An aspartate on a helix, directly after another aspartate in a loop, marks the site studied here on the rosid DNA mismatch repair protein MSH4. The binder is a nanobody. All structures and binding outcomes below are computed predictions rather than experimental measurements.

Target sequence: MEDDGRERSSFVIGLIENRAKEVGVAAFDLRLASLHLSQYIETSSSYQNTKTLLHFYDPMVIIVSPNKLAPDGMVGVSELVDRFYFAVKKVVMARSCFDDTKGAVLIKNLAAKEPSALGLDTYYKQYYLCLAAAAATIKWYFQT

Starting nanobody: EVQLVESGGGLVQAGGSLRLSCVASGISVTGRVMAWYRQPPGNERDWVATIFSIGTSYADSVKGRFTVSRDNAKNTLYLQMNSLEPEDTATYYCWDDLYDIWGQGTLVTVSS

Predicted starting complex, target first:
Amino acid sequence: MEDDGRERSSFVIGLIENRAKEVGVAAFDLRLASLHLSQYIETSSSYQNTKTLLHFYDPMVIIVSPNKLAPDGMVGVSELVDRFYFAVKKVVMARSCFDDTKGAVLIKNLAAKEPSALGLDTYYKQYYLCLAAAAATIKWYFQT
Amino acid sequence: EVQLVESGGGLVQAGGSLRLSCVASGISVTGRVMAWYRQPPGNERDWVATIFSIGTSYADSVKGRFTVSRDNAKNTLYLQMNSLEPEDTATYYCWDDLYDIWGQGTLVTVSS
């Protein structure tokens, strides 16, 4: 009678984008407690890579950062969620929750159980947005 | 704590060169979107240059004269400024996109 909890088998996804149209993704499986990290560049305004990832994971919750009040405006993934994934619960977390240094610590701690992770922190320095998304997603998980 | 500290500003004659440094602490500069801005005396802060994971972008007013780069081992962002003009006189600021934080600035004065 293990917790086949239907919600635990579902994904929660954190998304964050920088002004270069790079998107960081952290997909956390509530059932398996596994974390999947991705970072990529959107080459068009259609966000085709992000749509493909959202289709693949079929998340129950999508976590995004607030829009900045910048002179040129800000956005992409938050509006994408509103327009195409409006049936999925959207959670907006403070920008400070998307903290890639805390994300790196989380990944390092998870990898500390495996000796082969010696270069992992150097590798993830180049993929900082998915670490920021991981920090926000895991924070949300432990708050709920 | 995440901090950005600029240095390398000073007084330079028109036509001269200067290299600004921005030392980051609490974050790695590797692969990040970061930028240089400047605020001329009595004016608003203007964008100067942005560095991305692959590539750079420059304001038209500095294109060809300024180069942004980073040294990952020193965790430092640079702005190399060549062929300086009096209109380049400003306080120069380093900025990080993810954290939306600024350094304290370093003053560059270009004399004619």

Residues are numbered sequentially along each chain. In the starting model, the helical aspartate, target Asp100, meets binder Arg32 from CDR1 and Leu98 and Tyr99 from CDR3. Each mutant is compared with the parent sequence, the best design so far, and its mutations are carried forward only if it is favored.

R32M+Y99H is strongly disfavored by the calculation. In the parent sequence, binder Arg32 forms a salt bridge with target Asp100 and rests against Tyr128, while binder Tyr99 hydrogen-bonds to target Asp99 and Asp100. The mutant cannot be placed reliably, perhaps because methionine removes a positive charge facing this acidic pair.

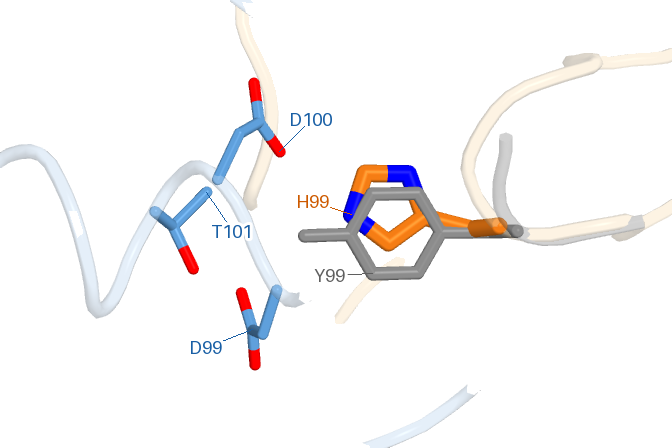
Y99H laid onto the parent pose, with the old side chain gray, the new one orange, and target Asp99, Asp100 and Thr101 blue. Only one of the repeated predictions is pictured each time, with dashes for its possible hydrogen bonds; the discussion ignores those that don't recur across predictions.

With S28Q+D97W, computed binding goes down sharply. Binder Ser28 originally touches target Lys125, and binder Asp97 lies against target Asn18 and pairs with Lys68. No dependable pose emerges. Exchanging a small acid for a bulky indole may be costly, though the glutamine could also contribute.

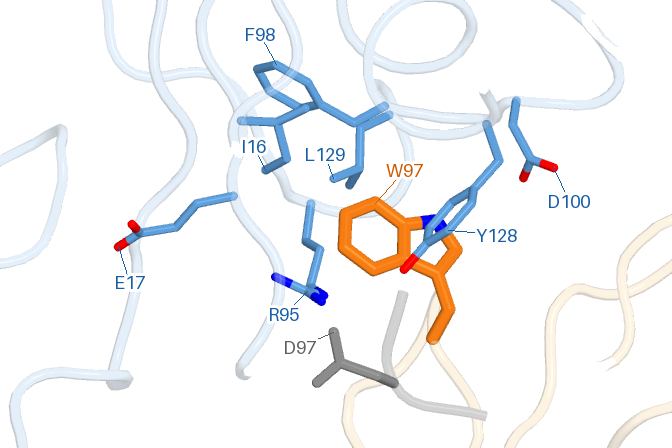
D97W with target Ile16, Arg95, Asp100 and Tyr128.

The calculation heavily disfavors R32Y+V33P. Tyrosine cannot reproduce the salt bridge from binder Arg32 to target Asp100. Binder Val33 sits against target Asn18 and Arg19, and its backbone hydrogen-bonds to Tyr128, an arrangement that proline might distort. The mutant's placement is too uncertain to confirm either explanation.

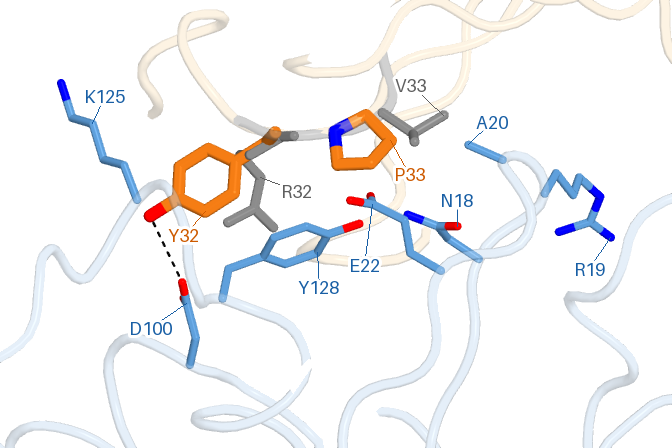
R32Y+V33P with target Asn18, Arg19, Asp100 and Tyr128.

For T30L+L98V, computed binding goes far down. Binder Thr30 only grazes target Lys125 and Gln126, whereas binder Leu98 nestles against target Asp100, Tyr128 and Ala132, its backbone hydrogen-bonding to Arg95. Valine is shorter and may fill that space poorly, but the mutant yields no trustworthy complex to inspect.

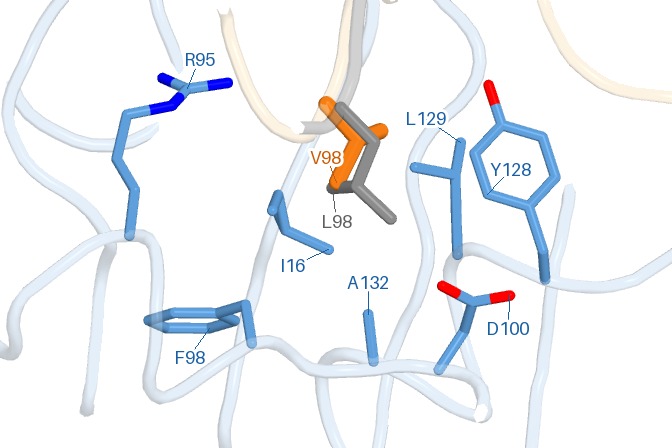
L98V with target Arg95, Asp100, Tyr128 and Ala132.

W95Q+L98W is disfavored by a wide margin in the calculation. It removes the binder tryptophan that leans on target Arg19 and puts a much larger side chain in place of binder Leu98. Either lost packing or crowding near target Tyr128 could explain why the model finds no settled position.

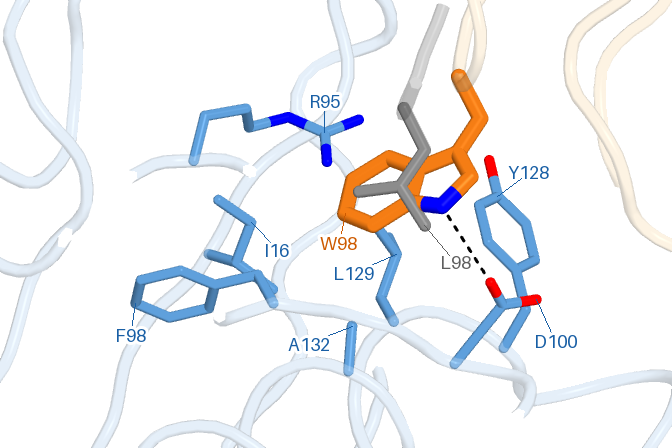
L98W with target Ile16, Asp100, Tyr128 and Ala132.

S53T+L98F sends computed binding steeply down. Binder Ser53, in CDR2, hydrogen-bonds to target Glu22 in the parent sequence. Threonine keeps the hydroxyl but adds a methyl, while phenylalanine puts a rigid ring at binder position 98. The resulting pose is unreliable, and the two effects cannot be separated.

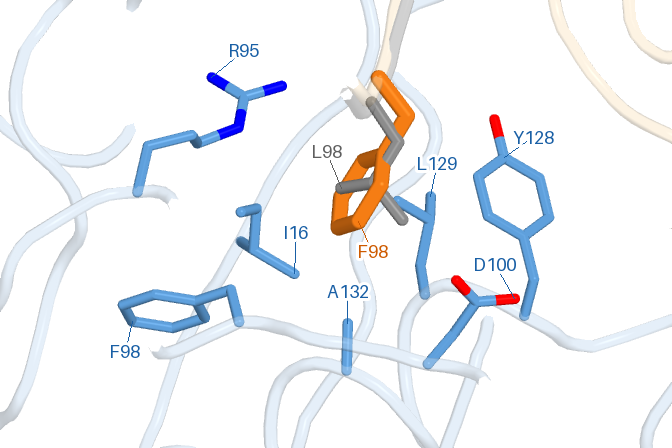
L98F with target Arg95, Asp100, Tyr128 and Leu129.

V33I+Y99K is favored by the calculation and becomes the parent sequence. Where tyrosine offered hydrogen bonds, binder Lys99 forms salt bridges with target Asp99 and Asp100 and hydrogen-bonds to Thr101. Binder Ile33 still touches target Asn18 but loses Arg19 and the backbone bond to Tyr128. Binder Tyr37 also loses its hydrogen bond to target Arg19, and packing fades between binder Trp95 and target Arg19 and between binder Leu98 and target Ala132. The new charge pairing plausibly outweighs these losses, although the mutations are tested together.

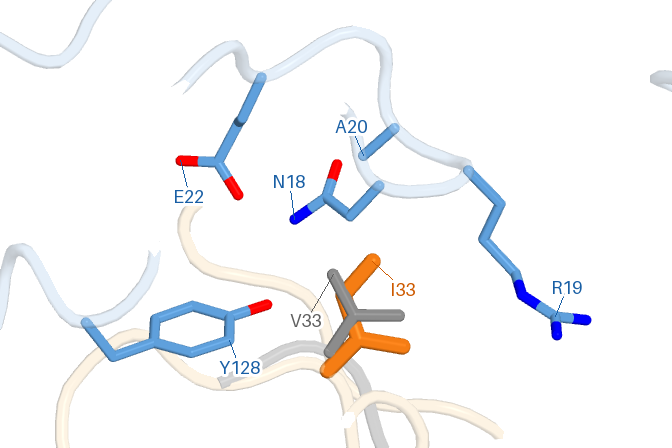
V33I with target Asn18, Arg19, Ala20 and Tyr128.

With G26D+L98H, computed binding goes down. Binder position 26 only brushes target Thr101, before and after. Binder His98 keeps leucine's contacts with target Asp100 and Tyr128 and adds a hydrogen bond to the backbone of target Phe98, so the contacts do not explain the decline.

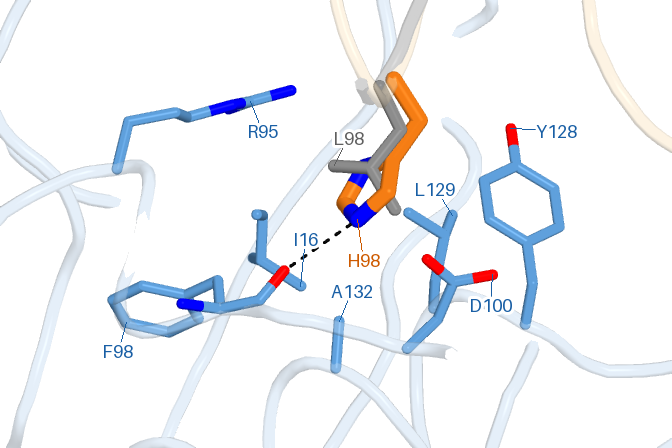
L98H with target Phe98, Asp100 and Tyr128.

K99N is strongly disfavored by the calculation. Asparagine is neutral and shorter than lysine, so it cannot keep the salt bridges to target Asp99 and Asp100, and the nanobody no longer docks convincingly. This single mutation suggests that polarity alone is insufficient at binder position 99.

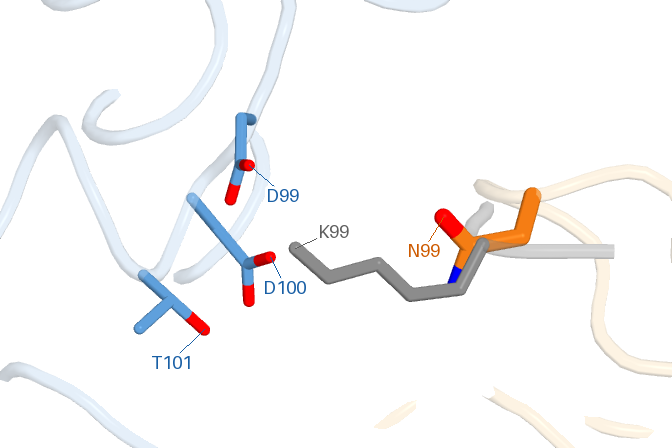
K99N with target Asp99, Asp100 and Thr101.

R32N+W95E takes computed binding far down and leaves the pose undetermined. Binder Trp95 now scarcely reaches target Arg19, while binder Arg32 still engages target Asp100 and Tyr128. Losing the arginine therefore seems the likelier cause, and any attraction between the new glutamate and target Arg19 fails to compensate.

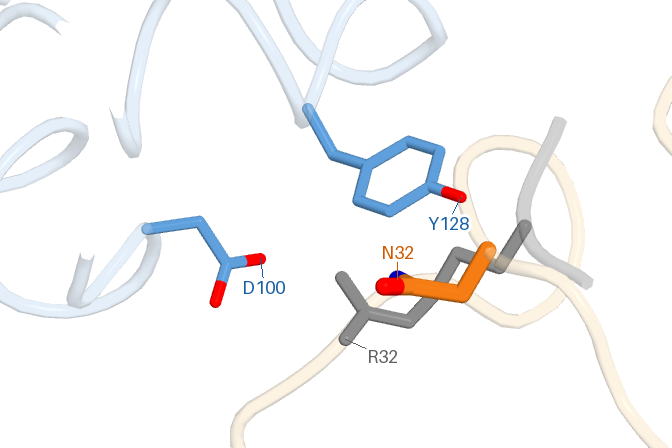
R32N laid onto the parent pose, with target Asp100 and Tyr128.

The calculation strongly disfavors L98F+K99S. Binder Phe98 retains contact with target Asp100 and Tyr128, extends to Ile16, Arg95, Leu129 and Ala132, and hydrogen-bonds through its backbone to Arg95. Binder Ser99, however, makes no lasting contact. Broader packing apparently cannot replace the lysine's salt bridges, although the ring may carry its own cost.

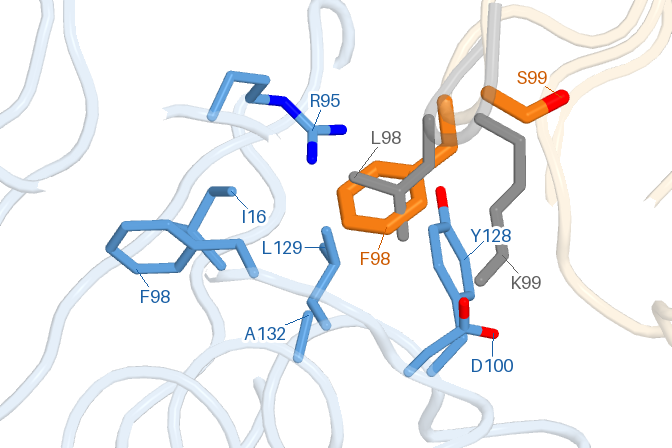
L98F+K99S with target Ile16, Arg95, Asp100, Tyr128, Leu129 and Ala132.

For R32S+I33L, computed binding goes down greatly. Serine has neither the charge nor the reach with which binder Arg32 meets target Asp100 and Tyr128, and leucine shifts the branching of the side chain beside target Asn18. No credible pose remains, consistent with a need for the arginine.

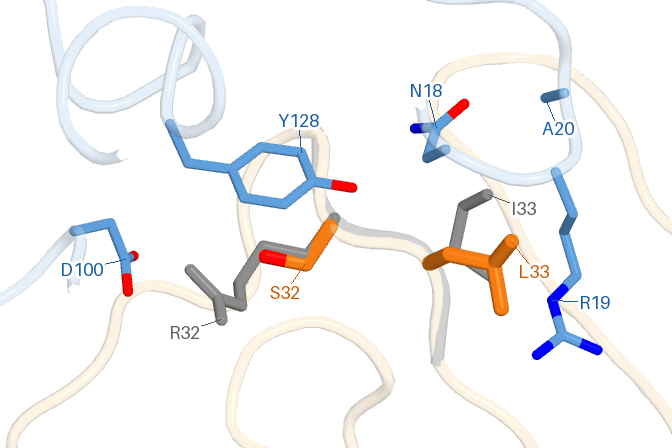
R32S+I33L laid onto the parent pose, with target Asn18, Asp100 and Tyr128.

R32Q+S53P is heavily disfavored by the calculation, with no well-defined complex. Glutamine retains some of arginine's length but offers target Asp100 no charge. Proline removes the binder hydroxyl that bonds to target Glu22 and constrains CDR2. Either change could be responsible.

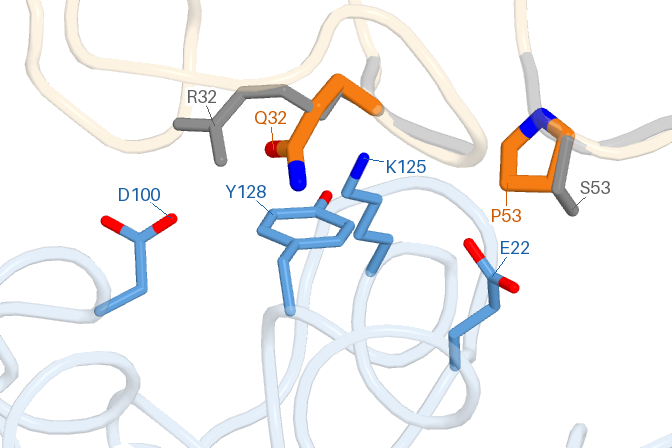
R32Q+S53P laid onto the parent pose, with target Glu22, Asp100 and Tyr128.

With D97E, computed binding goes up, and this mutant becomes the parent sequence. Binder Asp97 had formed salt bridges with target Arg19 and Lys68. Glutamate gives up Lys68 but keeps the Arg19 bridge, lies against target Asn18 and Arg19, and hydrogen-bonds to the Arg19 backbone, while its own backbone bonds to target Arg95. An extra methylene seems to let the same charge fit this surface more closely.

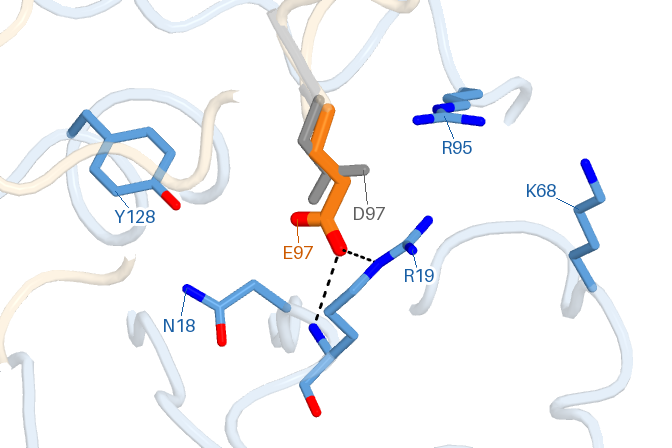
D97E with target Asn18, Arg19, Lys68 and Arg95.

W95F+E97L drives computed binding sharply down. Leucine cannot supply the salt bridge or side-chain hydrogen bond that binder Glu97 makes with target Arg19, whereas phenylalanine replaces a tryptophan only marginally in contact. The lost carboxylate is the more plausible cause, though the mutant has no reliable placement.

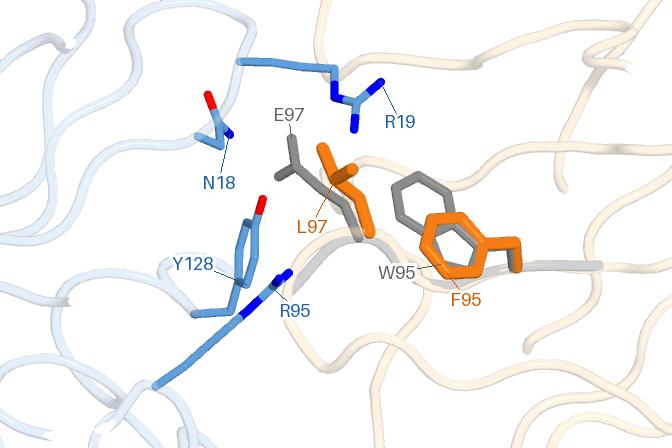
W95F+E97L laid onto the parent pose, with target Asn18, Arg19 and Arg95.

The calculation disfavors K99F by a large margin. A nonpolar ring replaces the binder amine that engages target Asp99, Asp100 and Thr101, and the pose becomes uncertain. Together with the asparagine mutant, this points to positive charge, more than bulk, as what suits the position.

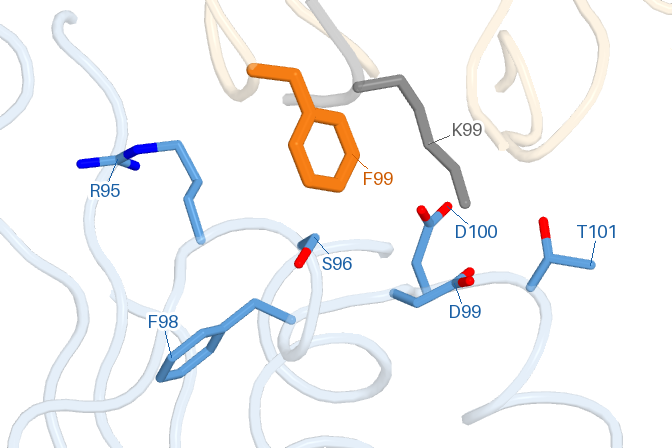
K99F with target Asp99, Asp100 and Thr101.

For R32I+I33L, computed binding goes far down. In this parent sequence, binder Ile33 touches target Asn18, Arg19 and Ala20, and binder Arg32 still pairs with target Asp100. The mutant finds no convincing pose, possibly through the lost charge, although leucine may also fit poorly.

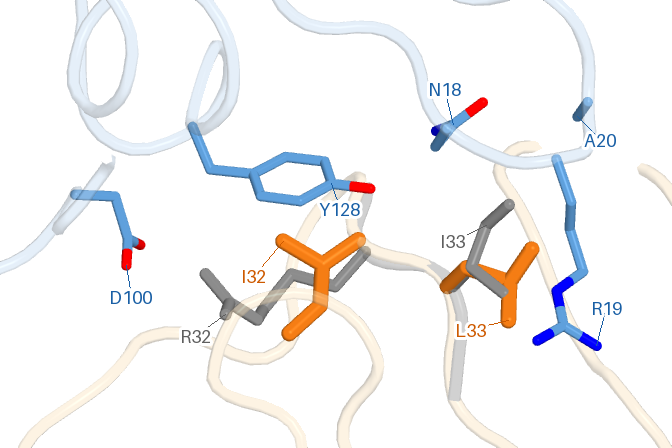
R32I+I33L laid onto the parent pose, with target Asn18, Arg19, Ala20 and Asp100.

I33V+S53R is favored by the calculation, and both mutations are kept. Binder Arg53 replaces serine's hydrogen bond to target Glu22 with a salt bridge, lies along Glu22 and Tyr127, and hydrogen-bonds to the Gln126 backbone. The restored binder Val33 loses target Ala20 but regains its backbone bond to Tyr128. Binder Phe52 gains contact with target Arg19, and binder Leu98 again reaches target Ala132. Arginine's reach and charge probably help, but the smaller valine may share the credit.

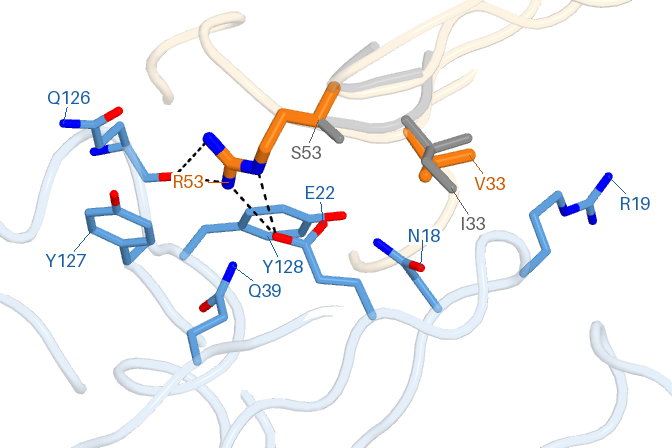
I33V+S53R with target Asn18, Arg19, Glu22, Gln126, Tyr127 and Tyr128.

This mutant is the best design overall and differs from the start by S53R+D97E+Y99K. Its computed binding is far above that of the starting nanobody, and its interface is predicted with confidence.

Final nanobody: EVQLVESGGGLVQAGGSLRLSCVASGISVTGRVMAWYRQPPGNERDWVATIFRIGTSYADSVKGRFTVSRDNAKNTLYLQMNSLEPEDTATYYCWDELKDIWGQGTLVTVSS

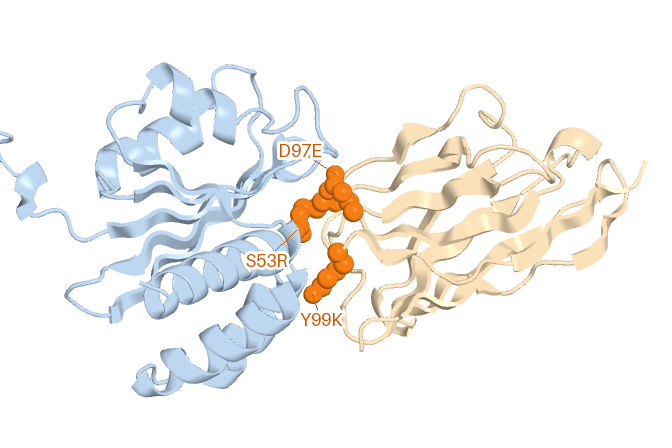
The final complex, with the target pale blue, the binder pale orange and side chains that differ from the start as orange spheres.

Against this target, the predictions favor long side chains that complement the site's charges. Binder Lys99 faces target Asp99 and Asp100, and binder Glu97 pairs with target Arg19, and single mutations support both choices. Binder Arg32 meets target Asp100 and Tyr128, and binder Arg53 meets target Glu22 and Tyr127. The evidence for these arginines comes only from paired mutations, though every mutant lacking Arg32 is strongly disfavored.

Around these charges, the favored design has moderately sized hydrophobic residues, with binder Leu98 against target Tyr128 and Ala132 and binder Val33 against target Asn18 and Arg19. The aromatic binder residues Phe52 and Trp95 also rest on target Arg19. The predictions argue against removing the charge at binder position 32, 97 or 99 and, less directly, against introducing proline at 33 or 53 or exchanging Leu98 for a smaller or aromatic side chain.